A lone tyrosine is the only aromatic residue in this site, a patch of strands and loops rich in serine and threonine on the DUF4493 domain-containing protein of Phocaeicola barnesiae. The binder is a 114-residue nanobody. All structures and changes in binding here are computed, not measured.

Target sequence: MKQTILYFIAGLFLLTGCTQEEPSLTESNQVGYLTVEDLTLQQAELISVGSRAVDADLYVEITDTKATTTYNLGTVPAKIELAVGTCTVKAYNAAYKDNTTNAAKYYAETTVEIKEGKVEYLSLEVPMVNYGVTLSLPDNFSDWFSDYTFSIGKSAATETFSLKEDEVIYFDYQKGDVLSYSLKVTSKEEADGTFTQTGSYGSDEGKAIESGKIYQIIYNWETKALEMN

Starting nanobody: DVQLQESGGGLVQAGGSLRLSCAASGSIISDYLMGWWRQAPGKEREFVARIEDNGDTHLADSVKGRFTISIDSAENTLALQMNRLKPEDTAVYYCFAFVEGSYWGQGTQVTVSS

Predicted starting complex, target first:
């Protein structure tokens, strides 16, 4: 009790910062600095996505012990003054921030210890945190088929989406996600008509859906079936 | 549109057997991806088994060797034969179909007592 009162009085008189010992009651204006050297988008596995447009939309959110400040990447100061202590740095794109449907979402978070009068340097890779699916048809597909419809959705959801060749659809990642999909084709040979091939991915042991990937579904001429590449 | 109706659920002792059926109307199910999912109280819906349009079957590891999935084309029904049932198999079992959309039955309760 008396020790606490002594620290309180010493802390109050030491708001001007005159002691060598760390007074627990002093409101600290002690600051350090952070320089964000590099933020890079981690390429999605399987299919490389262009990072140029996403780089333009990247945000840096910095939280020290006093406040949170958010920058567009192009507006980050060369040297950021921050309160001493643990600083959380988040990097993310506009699609992540706005929870945009059907867009690649990038997010990373790390901590930096800010020390009085020191400059800390940060470089951070920012991964894709959702996943995508694309359809790839063989080059001569249109020699044999006049039309197709590719349908895909999460198996637990009622919503399905159509996807054309070389388009990418993005899904928010949840552990245990399973995809169901179908390719309906119309033969150029009228007597053969229309038929459908189905497939599923994510339910088999060792083949779980992972964030940060763009999965490619292909039509295999030899098996006449859909495969996950 | 296909409509799916499950039957065959009930109460069974551990080690016993049940056969679930899923009657389909409105379409021929051999052209579909067909399957069974289950949901235990307080848990998320989980995959049990599927049969693909080419006849290939896939089962969750937790049920391999105990469950068998099949289609009766003549009756237009999907079946799940469940043997050596365990209390952990207690759940609502859902019939599932996919071709250009997802279709679900309303579920049938399976309860395995110890």
């Amino acid at each position: 009790m008396k020790q606490t009162i002594l620290y309180f009085i010493a802390g109050l008189f030491l708001l001007t910062g005159c002691t060598q010992e760390e007074p627990s009651l002093t409101e600290s204006n002690q600051v350090g600095y952070l320089t964000v050297e590099d933020l890079t988008l981690q390429q999605a596995e399987l299919i490389s996505v262009g990072s140029r447009a996403v780089d333009a939309d990247l945000y840096v959110e910095i939280t020290d012990t006093k406040a949170t400040t958010t920058y567009n990447l192009g507006t980050v100061p060369a040297k950021i003054e921050l309160a001493v202590g643990t600083c959380t740095v988040k990097a993310y794109n506009a699609a992540y921030k706005d929870n945009t449907t059907n867009a690649a979402k990038y997010y990373a978070e790390t901590t930096v210890e800010i020390k009085e009068g020191k400059v800390e340097y940060l470089s951070l890779e920012v991964p894709m945190v959702n996943y995508g699916v694309t359809l790839s048809l063989p080059d001569n597909f249109s020699d044999w088929f006049s039309d197709y419809t590719f349908s895909i959705g999460k198996s637990a959801a009622t919503e399905t989406f159509s996807l054309k060749e070389d388009e990418v659809i993005y899904f928010d990642y949840q552990k245990g996600d399973v995809l169901s999909y179908s390719l309906k084709v119309t033969s150029k040979e009228e007597a053969d008509g229309t038929f459908t091939q189905t497939g599923s991915y994510g339910s088999d042991e060792g083949k779980a859906i992972e964030s940060g990937k763009i999965y490619q579904i292909i039509y295999n001429w030899e098996t006449k079936a859909l495969e996950m590449n | 549109d296909v409509q799916l109706q499950e039957s065959g659920g009930g109460l069974v002792q551990a080690g016993g057997s049940l056969r679930l059926s899923c009657a389909a109307s409105g379409s021929i199910i051999s052209d579909y991806l067909m399957g069974w999912w289950r949901q235990a109280p307080g848990k998320e819906r989980e995959f049990v088994a599927r049969i693909e349009d080419n006849g290939d079957t896939h089962l969750a590891d937790s049920v391999k060797g105990r469950f068998t999935i099949s289609i009766d084309s003549a009756e237009n029904t999907l079946a799940l034969q469940m043997n050596r049932l365990k209390p952990e198999d207690t759940a609502v079992y859902y019939c599932f179909a996919f071709v250009e959309g997802s279709y679900w039955g309303q579920g049938t309760q399976v309860t395995v007592s110890s």

Numbering runs sequentially along each chain rather than by an antibody scheme, and every residue numbered above 114 is the target's.

In trial 1, L33S in CDR1 seems to diminish predicted affinity sharply. The leucine lies against target T198, G199 and S200, and with serine no reliable complex emerges. Glycine leaves the strand's surface open, and serine is probably too small and polar to cover it.

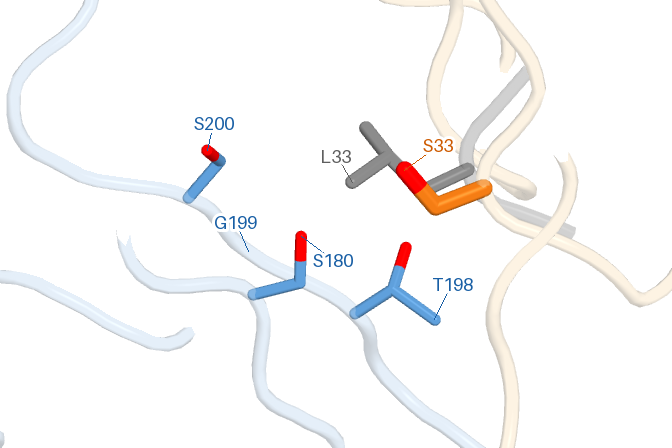
L33S beside target T198, G199 and S200, with the old side chain gray, the new one orange and target residues blue. Only one of the repeated predictions is pictured each time, with dashes for its possible hydrogen bonds; the text follows the consensus of the predictions, so the two can differ.

Applied to the starting binder in trial 2, R50Y in CDR2 is predicted to benefit binding. Arginine's hydrogen bond to target S203 and salt bridge with D204 give way to a hydrogen bond to S180 and packing against V178, while contact with S200 persists. Contacts also shift elsewhere, so the gain may not be purely local. The mutation is carried forward.

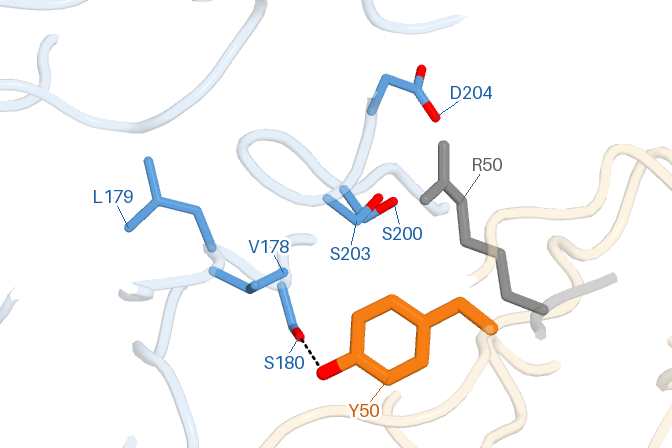
R50Y among target V178, S180, S200, S203 and D204.

Checked in silico in trial 3, D53S in CDR2 looks like an upgrade. Serine keeps aspartate's packing and hydrogen bonding with target T198 and adds a bond from its own backbone. A small, neutral side chain may settle more easily against this uncharged stretch of strand. The best design so far now carries R50Y and D53S.

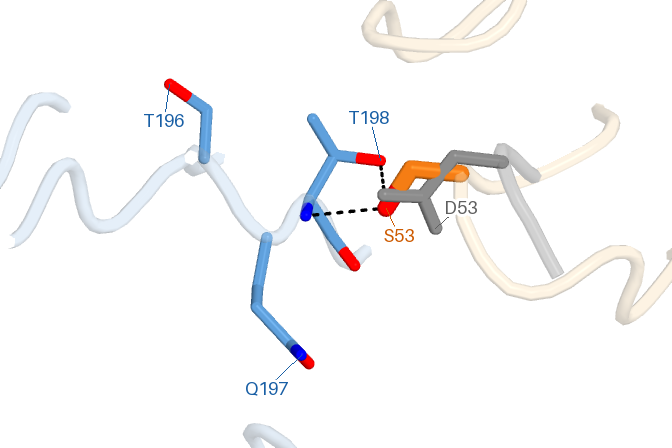
D53S next to target T196, Q197 and T198.

For V99L in CDR3, trial 4, the predicted effect on binding is negligible. Either side chain rests on target T196, so the extra carbon apparently finds little more to cover. V99 stays.

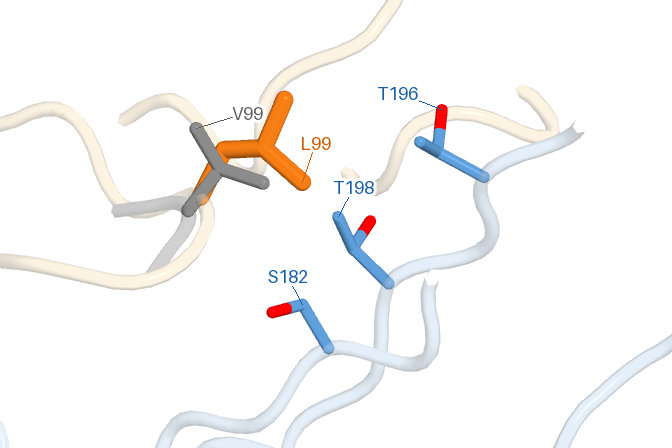
V99L near target S182, T196 and T198.

If E100G is introduced in CDR3, as in trial 5, the computed verdict is impaired binding. The backbone hydrogen bond to target S182 survives, but the salt bridge with K184 goes. The cost could come from that lost charge pair or from glycine loosening the loop. E100 stays.

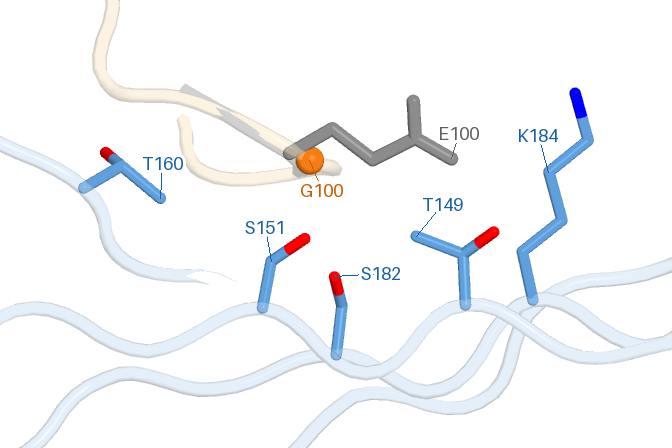
E100G with target T160, S182 and K184.

In trial 6, L33V leaves the modelled hold on the target far looser than in the best design so far. Leucine here reaches target S180, T198 and S200, whereas valine reaches only T198. Being hydrophobic seems insufficient without the length to span the strands, and leucine is retained.

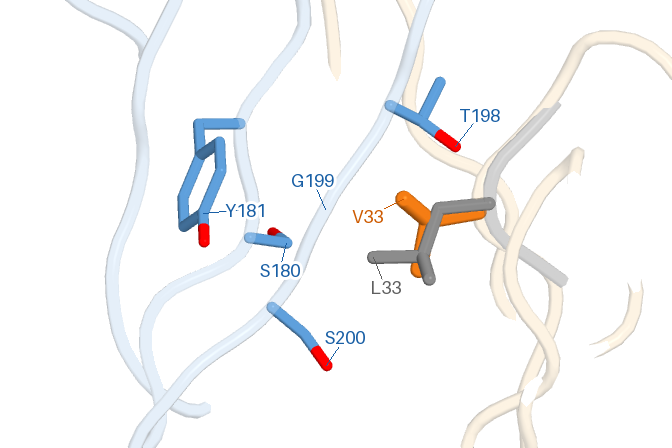
L33V facing target S180, T198 and S200.

S102Y in CDR3, trial 7, seems to cut predicted affinity severely. Serine only grazes target A157, T158 and T160. Tyrosine presses against G153, A157, T158 and E159 and hydrogen-bonds to the backbone of K154. These added contacts do not explain the loss, though the ring may be awkward to accommodate beside the target loop. Serine stays.

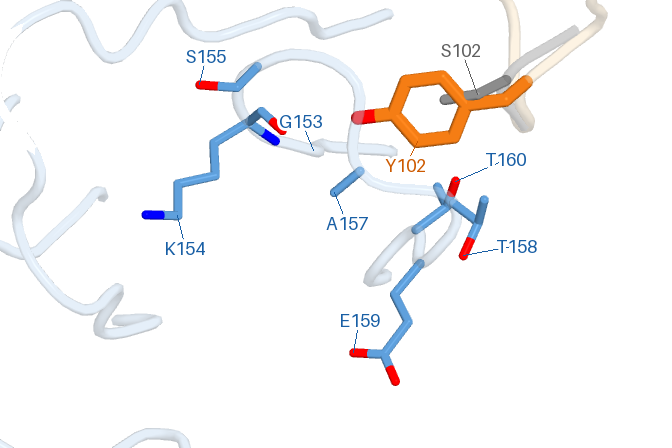
S102Y alongside target G153, K154, A157, T158 and E159.

Applied at the same position in trial 8, S102R is predicted to be highly detrimental to binding. Where serine sat lightly against the target loop, arginine leaves the binder without a dependable placement. Bulk is a plausible problem shared with tyrosine, and the mutation is dropped.

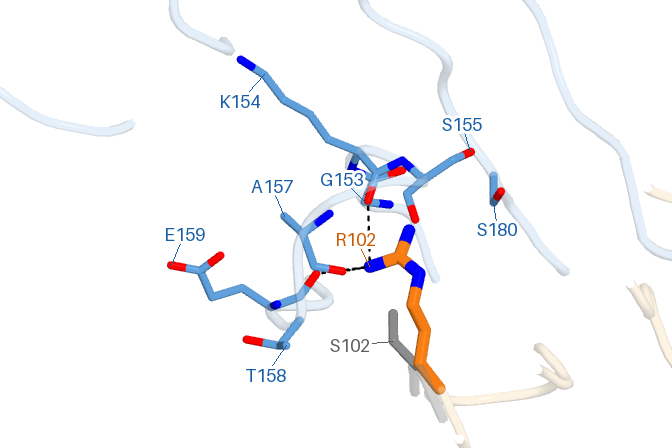
S102R near target K154, S155, A157 and E159.

Checked computationally in trial 9, Y50N looks like a wash. Tyrosine hydrogen-bonds to target S155 and S180 and lies against V178 and S200, while asparagine simply hydrogen-bonds to S200. New contacts from binder D61 and F96 may compensate, and the ring appears dispensable. Y50 remains.

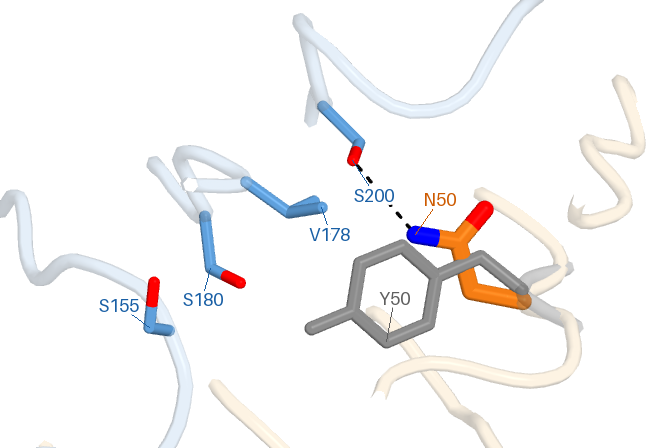
Y50N amid target S155, V178, S180 and S200.

For H58N, F98N and V99T together, trial 10, the binding prediction is strongly unfavorable. Beforehand, binder H58 hydrogen-bonds to target D204, V99 touches T196, and F98 nestles among S151, I152, T160, S180 and the site's tyrosine, Y181. The variant has no trustworthy bound structure and is dropped. Making hydrophobic CDR3 residues polar is a likely cause, but this trial cannot separate the mutations.

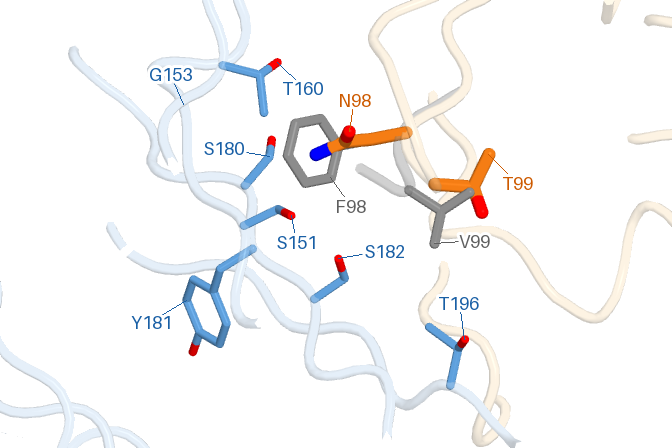
F98N and V99T laid onto the earlier design's pose, with target S151, T160, Y181 and T196.

If F98T is introduced alone, as in trial 11, the predicted verdict is severe impairment. Phenylalanine's broad contact, from target S151 and I152 across to S180 and Y181, gives way to a complex that cannot be placed with confidence. A flat ring probably covers this surface as a short polar side chain cannot, which also fits trial 10. F98 stays.

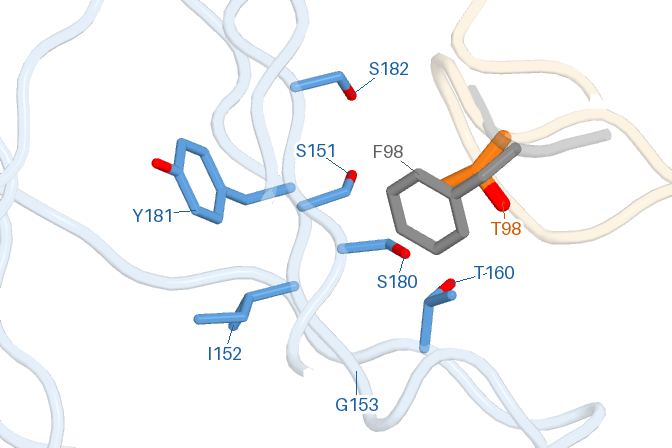
F98T over target S151, I152, T160, S180 and Y181.

In trial 12, Y50R, E100D and G101Q leave the modelled hold tighter than in the best design so far. R50 gives up tyrosine's bonds to target S155 and S180 and recovers its hydrogen bond to S203 and salt bridge with D204. D100 lacks the salt bridge with target K184, and its backbone bonds to T160 instead of S182. Q101, like the glycine before it, only brushes the target.

No single mutation can take the credit, especially as tyrosine outperformed arginine in trial 2. The K184 salt bridge does appear dispensable in this setting. All three mutations are carried forward.

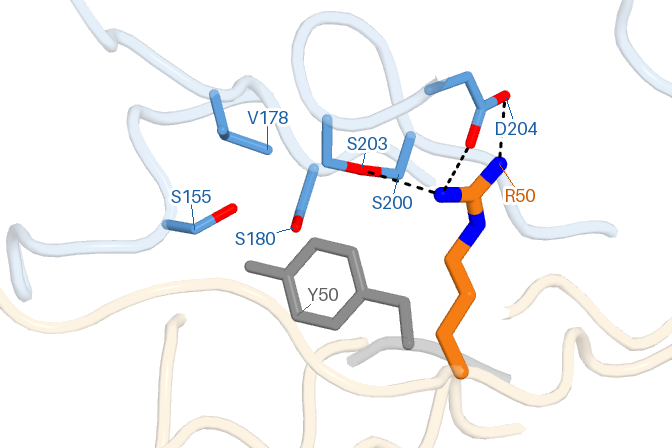
Y50R among target S155, S180, S200, S203 and D204.

R50T, in trial 13, seems to diminish computed affinity. Threonine hydrogen-bonds to target S200 but loses arginine's links to S203 and D204. Those links may matter in this background, although tyrosine and asparagine managed without them in earlier ones. R50 is kept.

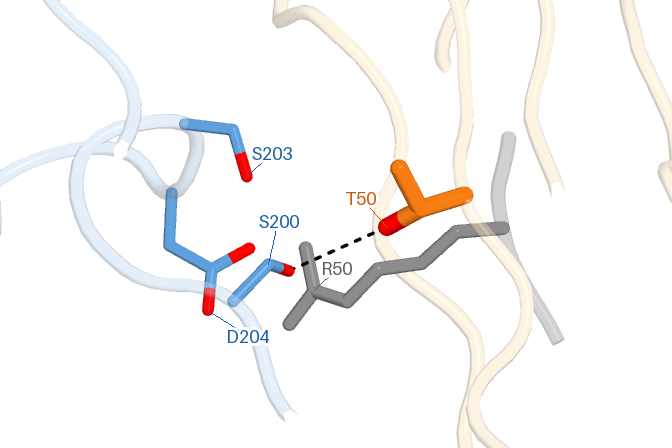
R50T beside target S200, S203 and D204.

Applied together in trial 14, R50Y, E52K and S53K are predicted to be very damaging to binding. Before the change, R50 pairs with target D204, E52 skims T198 through S200, and S53 hydrogen-bonds to T196 and T198. Afterward, no credible complex is found. Lysine at 53 may disrupt that close fit, and the added positive charge may contribute, but neither effect is isolated. The set is discarded.

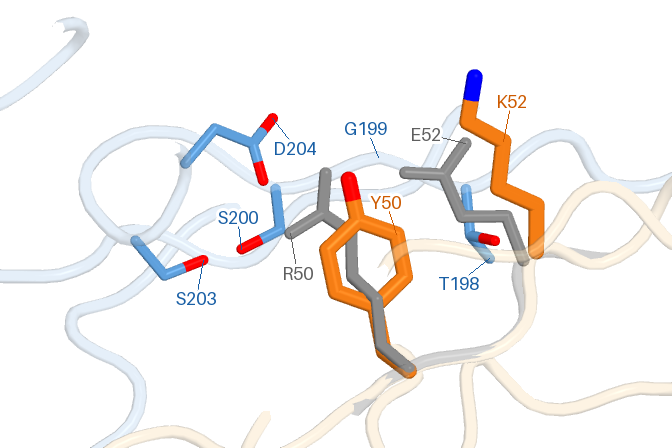
R50Y and E52K laid onto the earlier design's pose, with target T198, S200 and D204.

Checked in silico in trial 15, S102F looks like a downgrade. Serine now hydrogen-bonds to the backbone of target S155 and A157, and phenylalanine trades those bonds for packing against G153, K154, S155 and S180. Binder L33 also slips from target G199 and S200 toward S180, suggesting that bulk here shifts the wider interface. S102 stays.

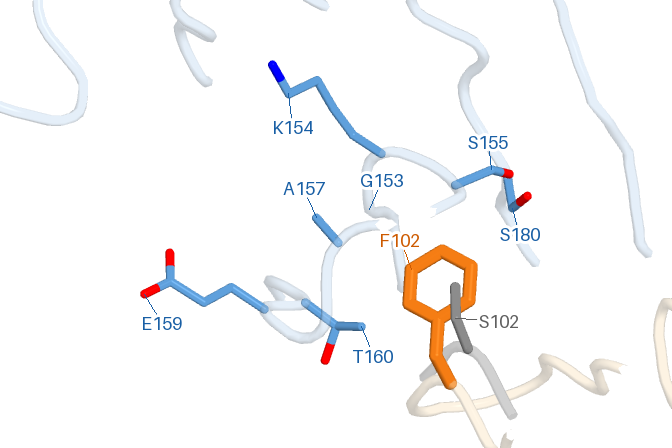
S102F next to target G153, K154, S155, A157 and S180.

For L33R, trial 16, the modelled effect on binding is deeply unfavorable. Leucine covers target T198, G199 and S200, while the arginine variant yields no convincing bound arrangement. Arginine has ample length, but burying its charge on this neutral patch is probably costly. Leucine is kept.

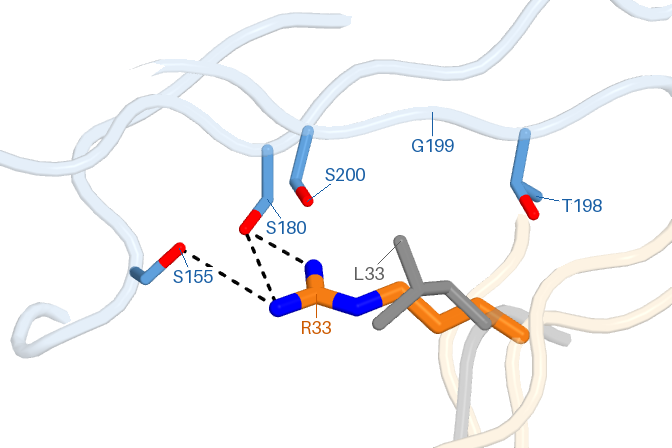
L33R facing target S180, T198, G199 and S200.

If Y32F is introduced in CDR1, as in trial 17, the expected verdict for binding is essentially no change. Both rings make only glancing contact with target T198, so the hydroxyl appears to contribute little. Y32 stays.

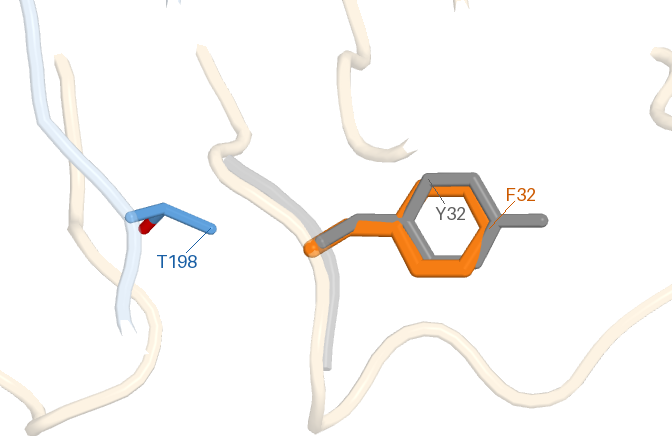
Y32F near target T198.

The best design overall comes from trial 12 and is predicted to bind far better than the start, with a confidently modelled interface. It carries D53S, E100D and G101Q, with position 50 back at its original arginine.

Final nanobody: DVQLQESGGGLVQAGGSLRLSCAASGSIISDYLMGWWRQAPGKEREFVARIESNGDTHLADSVKGRFTISIDSAENTLALQMNRLKPEDTAVYYCFAFVDQSYWGQGTQVTVSS

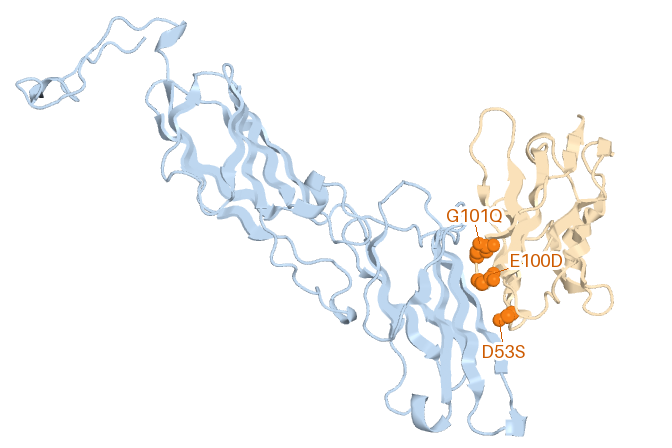
The whole final complex, with the target pale blue, the binder pale orange and side chains that differ from the start as orange spheres.

The predictions favor a binder that lays hydrophobic side chains over this target's strands: leucine at 33 across target T198 to S200, and phenylalanine at 98 against I152, S180 and Y181. Around these they favor small hydrogen-bonding residues, with serine at 53 beside target T196 and T198, and serine at 102 beside the loop bearing S155 and A157.

Binder position 50 depends on its surroundings. Arginine reaches target S203 and D204 in the final design, while tyrosine and asparagine serve in earlier ones. An acidic residue at 100 features in every leading design, and positions 32 and 99 tolerate the conservative swaps tried. The predictions argue against glycine at 100, a shorter or charged residue at 33, a small polar one at 98, and a bulky one at 102, even when it adds contacts.